Mutations in a minibinder directed at an LptE family protein

The starting design was a helical minibinder of 94 residues, modelled against an LptE family protein from a Saprospiraceae bacterium.

Target sequence: MTTYFVDNFQNDAIGAPGDLHQRFTEGLRAKIRNESRLTYNEQNPDIEFSGRIVRFSITPESPQAGNTVALNKFEITVSVDYFNNKDESKNWKSKQFTFFRTFESDKDFISIQDALIDEIFKQLYENVFNEAFTGW

Starting binder sequence: SALAEAQQYAYVIQIGLARGPKAPPLPGYSAADVRRGLELWAGALERLSEEKFERFAEIARYDREHNRPFVERLAEVLRERDPERAERLLAAVR

Here is the predicted structure of the unmutated complex.
């Protein structure tokens, strides 16, 4: 296998920033470029990735007895399609990858949002990369 | 734009709905801000083209279990303005 393609992901998460899917797409392309020997090729890829951002949510964590500052959980889920055009037995469709970070409820989410997204995306790229390159 | 402004309230609405009316307010936000956010979203949805509204409904349906509390509250506010679109949103997450 020598070539890969990452198609543009779609933004299907209510409440997500309008460019979130572009950030994910570009980051996944960079991950594969930097950590594999594969060459990017749109026309005849040996493997290709596509999918959608499907969840961008913040939920409160329940307060603990003894009353520390309450936490919020910020979660992103991506649904990824993987096609191995040399071995279709390795394909997967709509495989979900989720990661999260917690933050103190007294923080301004808008001001820390980009840093939290970068942390979550870094782990999502790892999880997608490992699933595609080590598994069936 | 109205949609971009509404989108800034998404996390405030999600947190406000999940915490309930008795929880302490978010820093800089109140229960009135949750209502204002819902009104902004409802206004934006009312003004969407049919094509863009259908796409929003499809997005809501895709992860409907997660989206249902938000969409149900939004539909309550939207019903006063556009009852047809409110019902279509409710159907999408039913």
């Amino acid at each position: 296998m020598t070539t890969y393609f990452v198609d543009n992901f779609q933004n299907d998460a209510i409440g997500a920033p309008g460019d979130l899917h572009q950030r994910f797409t570009e980051g996944l392309r960079a991950k594969i470029r930097n950590e594999s020997r594969l060459t990017y090729n749109e026309q005849n890829p040996d493997i290709e990735f596509s999918g959608r951002i499907v969840r961008f949510s913040i939920t409160p964590e329940s307060p603990q007895a003894g009353n520390t500052v309450a936490l919020n959980k910020f979660e992103i889920t991506v649904s990824v399609d993987y096609f191995n055009n040399k071995d279709e037995s390795k394909n997967w469709k709509s495989k979900q990858f989720t990661f999260f970070r917690t933050f103190e409820s007294d923080k301004d989410f808008i001001s820390i949002q980009d840093a939290l997204i970068d942390e979550i995306f870094k782990q999502l790229y790892e999880n997608v990369f490992n699933e595609a390159f080590t598994g069936w | 734009s109205a949609l971009a402004e509404a989108q800034q309230y998404a996390y405030v609405i999600q947190i406000g709905l999940a915490r309930g009316p008795k929880a302490p307010p978010l820093p800089g936000y109140s229960a009135a801000d949750v209502r204002r956010g819902l009104e902004l979203w409802a206004g934006a949805l009312e003004r969407l083209s049919e094509e863009k509204f259908e796409r929003f409904a499809e997005i809501a349906r895709y992860d409907r279990e997660h989206n249902r509390p938000f969409v149900e509250r939004l539909a309550e506010v939207l019903r006063e303005r556009d009852p047809e679109r409110a019902e279509r949103l409710l159907a999408a997450v039913r």

Binder helix 1 lay against a target strand and helix, with Y11 on target I58, F109 and I110 and Q14 hydrogen-bonded to the target I58 backbone. Binder W41, F56, N67 and F70 gathered around I14 in a target loop, while binder R55 and D63 formed salt bridges with target D12 and R55, respectively.

All structures and changes in binding described here were computed, not measured. Each candidate was made from, and compared with, the best design so far, called the incumbent. Residues belong to the binder unless labelled as the target's.

(1) N67D was predicted to bind worse. In helix 4, aspartate rested on target I14 as asparagine had, but Y11 lost contact with target I110. A charge beside a hydrophobic side chain may have been costly to shield from water.

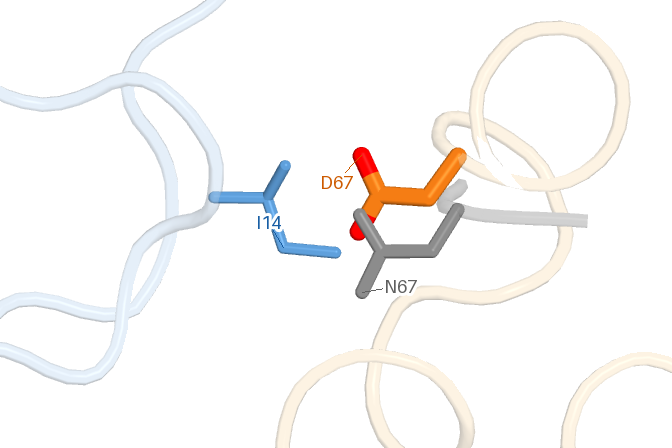
N67D beside target I14, with the old side chain gray, the new one orange and target residues blue, as in all close-ups. Each close-up shows one of several predicted models, with close polar atoms joined by dashes; the description keeps to bonds found in a majority of the models.

(2) P27N was predicted to be tolerated. The loop proline had lain against target D106; asparagine touched target S105 and D106 and hydrogen-bonded to the backbone of target S105, D106 and K107. These additions brought no net gain, and the starting design remained the incumbent.

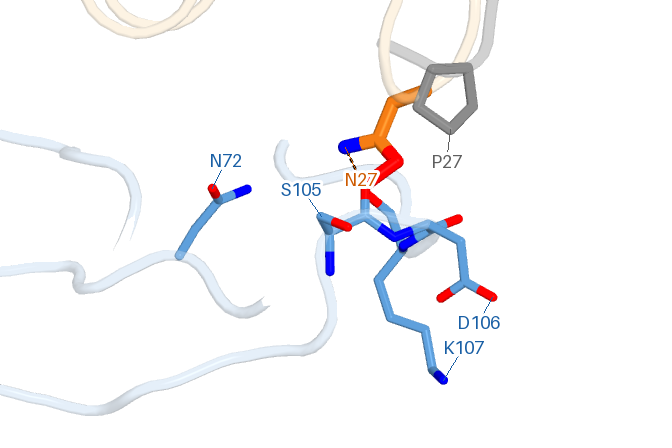
P27N with target N72, S105, D106 and K107.

(3) R55D left predicted affinity essentially unchanged and was not adopted. The helix 3 arginine had paired with target D12, whereas aspartate found no stable partner. That salt bridge apparently contributed little.

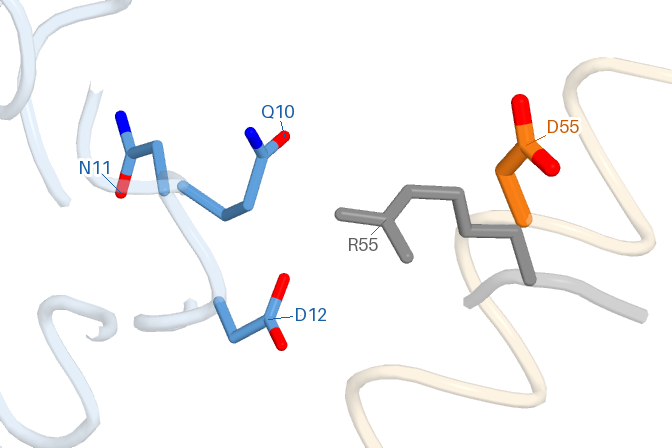
R55D with target Q10, N11 and D12.

(4) A10S with Y62R gave a better predicted binder, which became the incumbent. In helix 1, serine kept alanine's contact with target G15 and added a hydrogen bond to its backbone. In helix 3, tyrosine had lain on target R52 and V54 and hydrogen-bonded to target S79; arginine instead formed a salt bridge with target D12, despite the nearby positive charge of target R52. I59 also gained contact with target I14. Neither mutation could be credited alone.

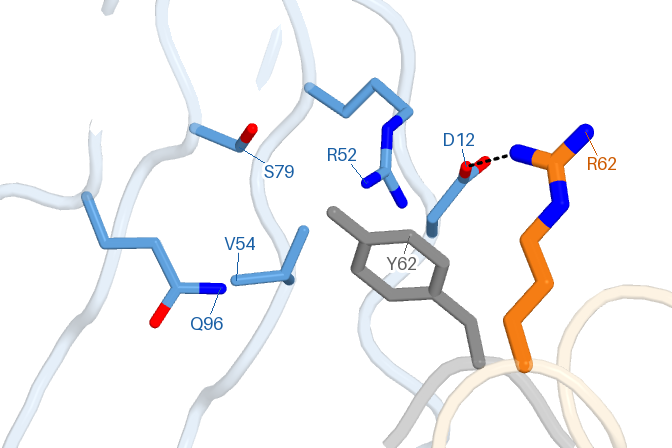
Y62R with target D12, R52, V54, S79 and Q96.

(5) Predicted affinity decreased with I15W and I59V. Tryptophan extended the helix 1 contact from target I58 to target F103 and F109, while valine in helix 3 still touched target D12 and I14. However, Q14 lost its backbone hydrogen bond and A18 left target P60, suggesting that the large ring displaced its neighbors, although the mutations were not separated.

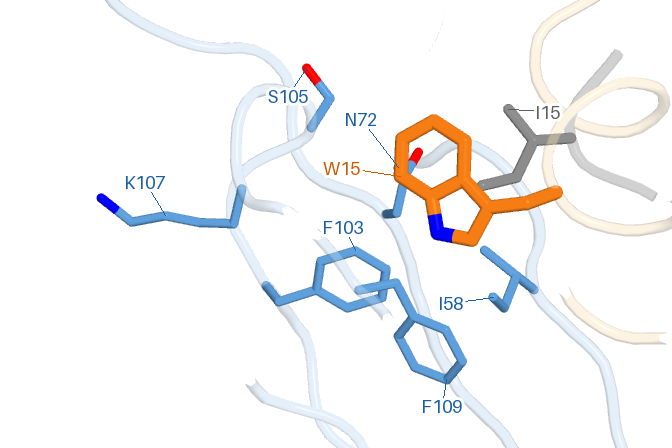
I15W with target I58, N72, F103, S105, K107 and F109.

(6) F56Y was expected to hurt binding. Both rings sat against target I14 from helix 3, so the contacts did not explain the loss. The added hydroxyl may have been poorly suited to these nonpolar surroundings.

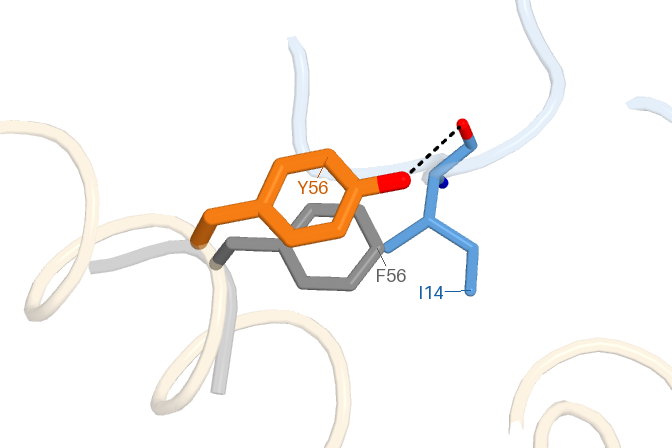
F56Y beside target I14.

(7) R62K made no appreciable difference to predicted binding. Lysine reproduced both the salt bridge with target D12 and the proximity to target R52, so either cation appeared to serve. Arginine was retained.

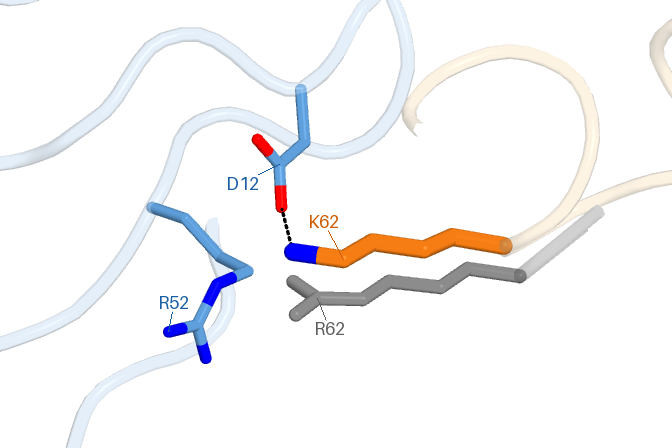
R62K with target D12 and R52.

(8) I15E was predicted to be severely damaging. Isoleucine's hydrophobic contact with target I58 gave way to a hydrogen bond with target N72, and Q14 again lost its hold on the target backbone. The new polar interaction probably could not repay the lost packing and the introduction of a charge.

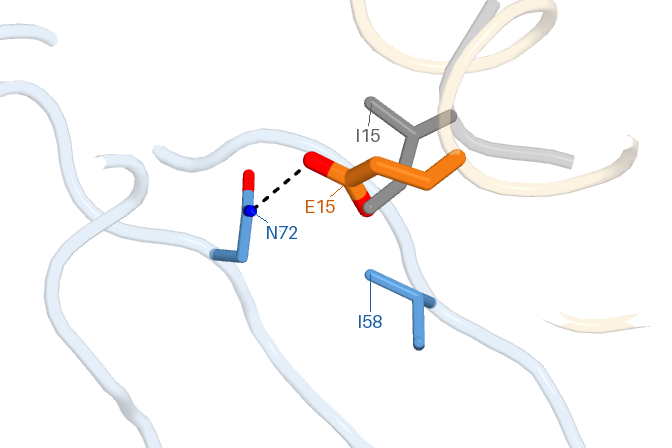
I15E with target I58 and N72.

(9) Y11W with N67I produced a much poorer predicted binder. Tryptophan kept target I58 and F109 but lost target I110, and S10 no longer hydrogen-bonded to target G15. Isoleucine touched target I14, as asparagine had. A poor fit of the larger ring was plausible, but either mutation could have been responsible.

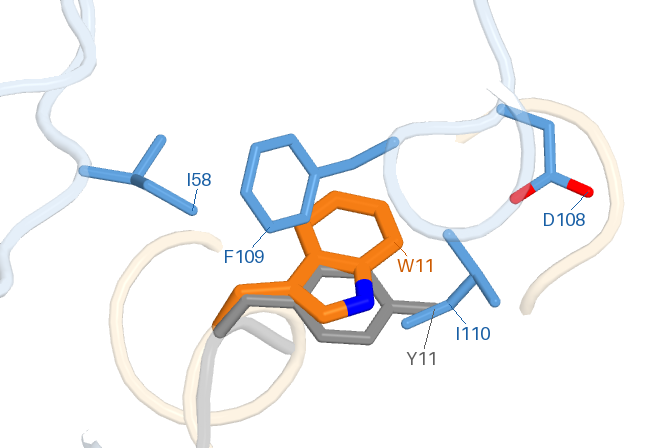
Y11W with target I58, D108, F109 and I110.

(10) A18Q was predicted to bind worse. Alanine in helix 1 had rested on target P60, and glutamine reached target T59 as well. The broader contact offered no evident reason for the decline.

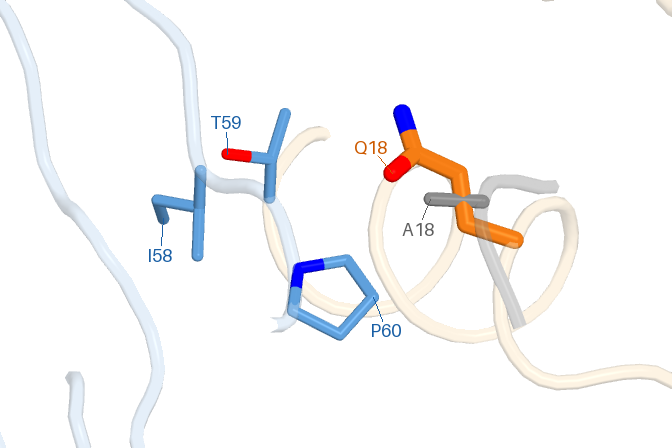
A18Q with target I58, T59 and P60.

(11) Predicted affinity increased with L26W, which was carried forward. The loop leucine had only grazed target S105. Tryptophan lay against target P60, A70 and S105 and hydrogen-bonded to target N72. Its broad ring, which carries a hydrogen-bond donor, probably filled a surface that leucine had left largely unused.

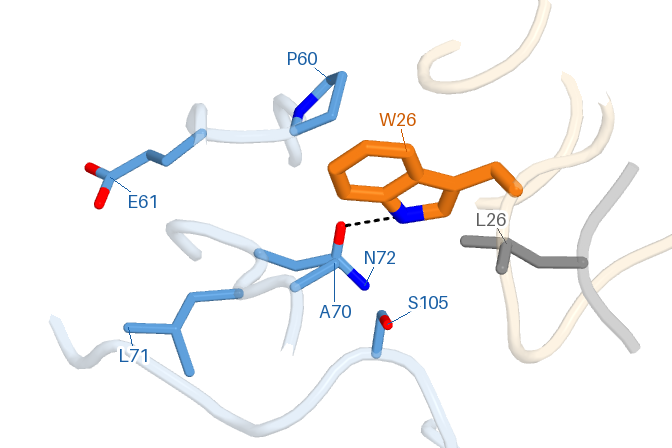
L26W, with the old binder laid onto the new pose, beside target P60, E61, A70, L71, N72 and S105.

(12) Q7V was predicted to be advantageous and joined the incumbent. Glutamine in helix 1 had hydrogen-bonded to the backbone of target A16 and G18, whereas valine settled against target G15. Although R19 lost contact with target P60 and W41 with target G15, a compact nonpolar group seemed to suit this loop better than a flexible polar one.

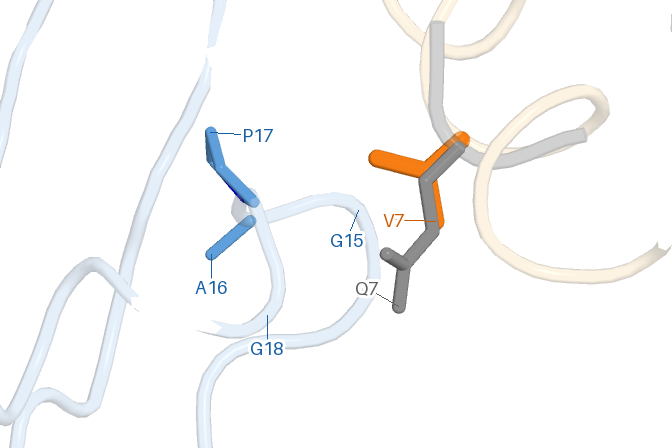
Q7V with target G15, A16, P17 and G18.

(13) W41Y was a poorer predicted binder. The helix 2 tryptophan had only brushed target I14 and G15, and tyrosine brushed only the latter. Backbone hydrogen bonds gained by S10 and Q14 did not rescue the candidate. Tryptophan may have supported the binder's own packing, since its target contacts explained little.

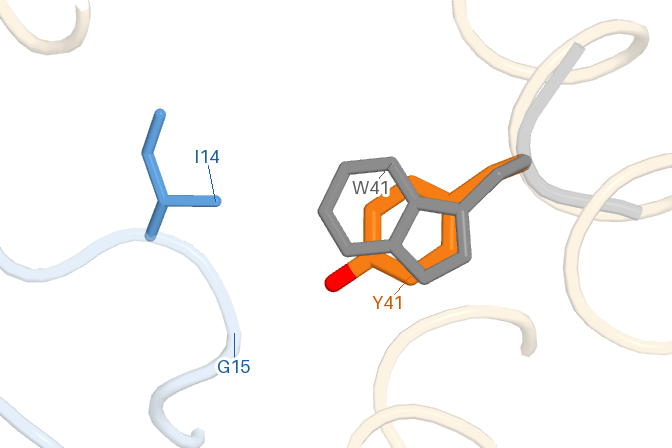
W41Y with target I14 and G15.

(14) I59K with R62K was predicted to bind about as well as the incumbent, which was kept. K59 preserved isoleucine's contacts with target D12 and I14, presumably through its aliphatic stem, and hydrogen-bonded to the target N11 backbone. K62 maintained the salt bridge with target D12, while R55 lost its own.

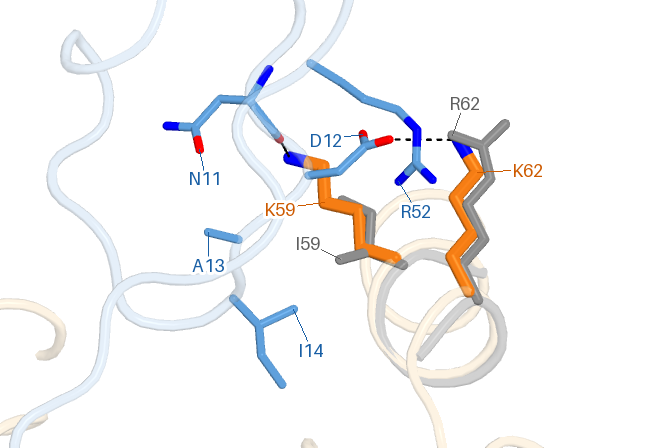
I59K and R62K with target N11, D12, A13, I14 and R52.

(15) Q14R with P27I was predicted to bind far worse. Arginine still touched target S57 but lacked glutamine's hydrogen bond to the target I58 backbone. Isoleucine gave up proline's contact with target D106 without finding a lasting replacement. Either loss could have mattered.

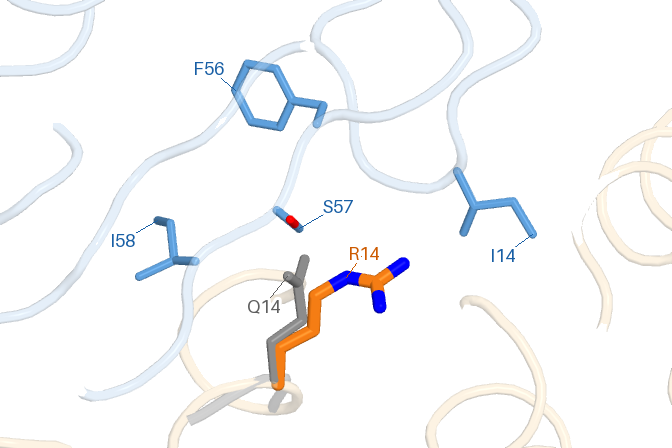
Q14R with target I14, F56, S57 and I58.

(16) Predicted affinity fell sharply with V7A and P27V. Alanine only skimmed target G15 and A16, where V7 had packed against target G15, and the contact at position 27 moved from target D106 to target S105. Reduced packing and an altered loop were both possible causes. Because asparagine had been tolerated at 27, proline itself did not seem essential.

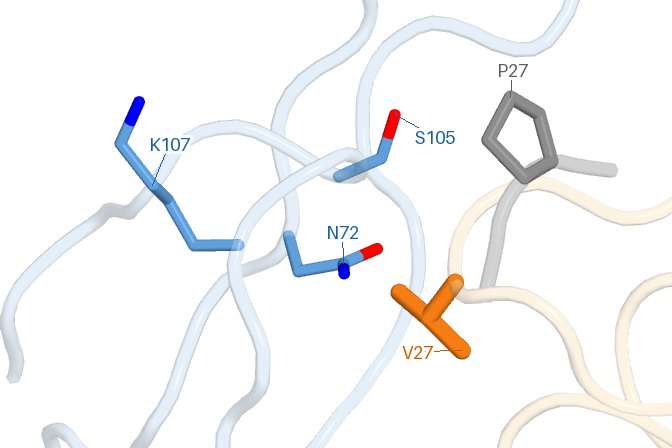
P27V, with the old binder laid onto the new pose, beside target N72, S105 and K107.

(17) N67R was expected to hurt binding greatly. Asparagine had sat against target I14, but arginine could not be placed reliably, so its contacts were uncertain. Together with N67D, this suggested that the site accommodated neither charge well.

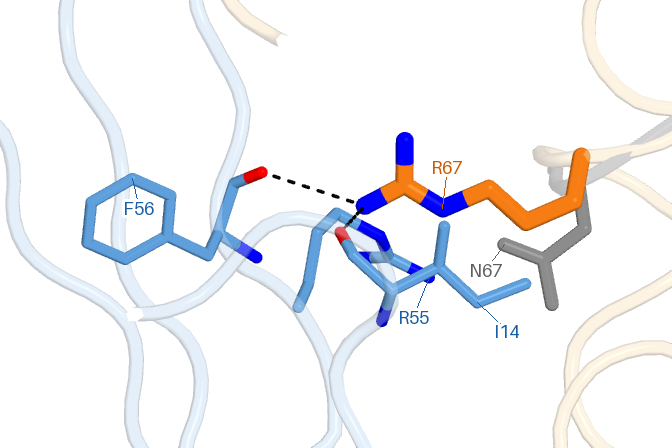
N67R with target I14, R55 and F56.

(18) V7E with Y11R was predicted to be strongly damaging. Glutamate left target G15 and only grazed target G18. Arginine lost target I58, kept target F109 and I110, reached target P17 and F56, and hydrogen-bonded to target Q113. The binder shifted, and N67 parted from target I14. Two charges at largely nonpolar sites were a likely cause, though their shares were unknown.

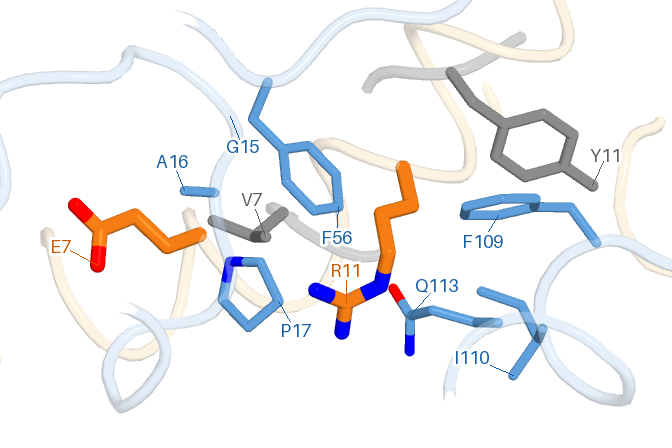
Y11R and V7E with target G15, A16, P17, F56, F109, I110 and Q113.

(19) A18K with R62I was predicted to be tolerated and was not adopted. Lysine added target T59 to alanine's contact with target P60. Isoleucine lost the salt bridge with target D12 and made only glancing contact with target R52. Unless the two effects cancelled, neither a small residue at 18 nor a cation at 62 was required.

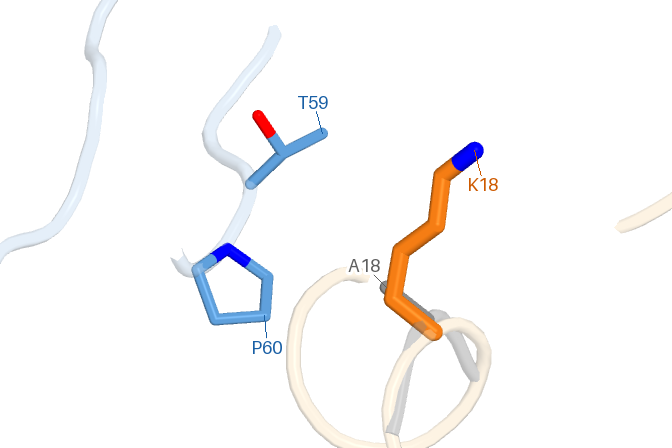
A18K with target T59 and P60.

The best design was candidate 12, carrying Q7V, A10S, L26W and Y62R. It was predicted to bind far better than the starting design, with a confidently modelled interface. In this model W26 hydrogen-bonded to target S105, and S10 touched target G15 without a hydrogen bond, so those polar details varied between models.

Final binder sequence: SALAEAVQYSYVIQIGLARGPKAPPWPGYSAADVRRGLELWAGALERLSEEKFERFAEIARRDREHNRPFVERLAEVLRERDPERAERLLAAVR

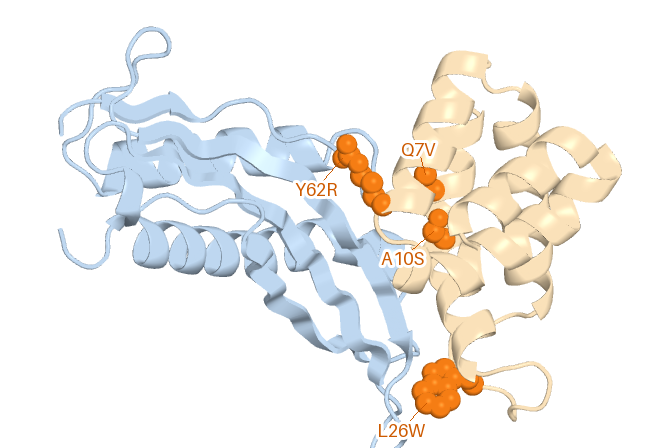
The final complex, with the target pale blue, the binder pale orange and side chains that differ from the start as orange spheres.

The predictions favored nonpolar coverage of three target regions. Around target I58, F109 and I110, they preferred Y11 and a medium-sized hydrophobic I15, with Q14 bonded to the strand backbone. At target I14 and G15, they favored compact V7, aromatic F56 and W41, and small, neutral N67. Beside target P60, A70 and S105, they favored a large aromatic residue at 26. Positions 55, 59 and 62, near target D12, were more permissive, and extra hydrogen bonds alone were no assurance of a predicted gain. The changes to avoid were glutamate at 15, a charge at 67, tyrosine at 41 or 56 and glutamine at 18. On the weaker evidence of paired mutations, the predictions also disfavored charges at 7, 11 or 14, tryptophan at 11 or 15, and valine or isoleucine at 27.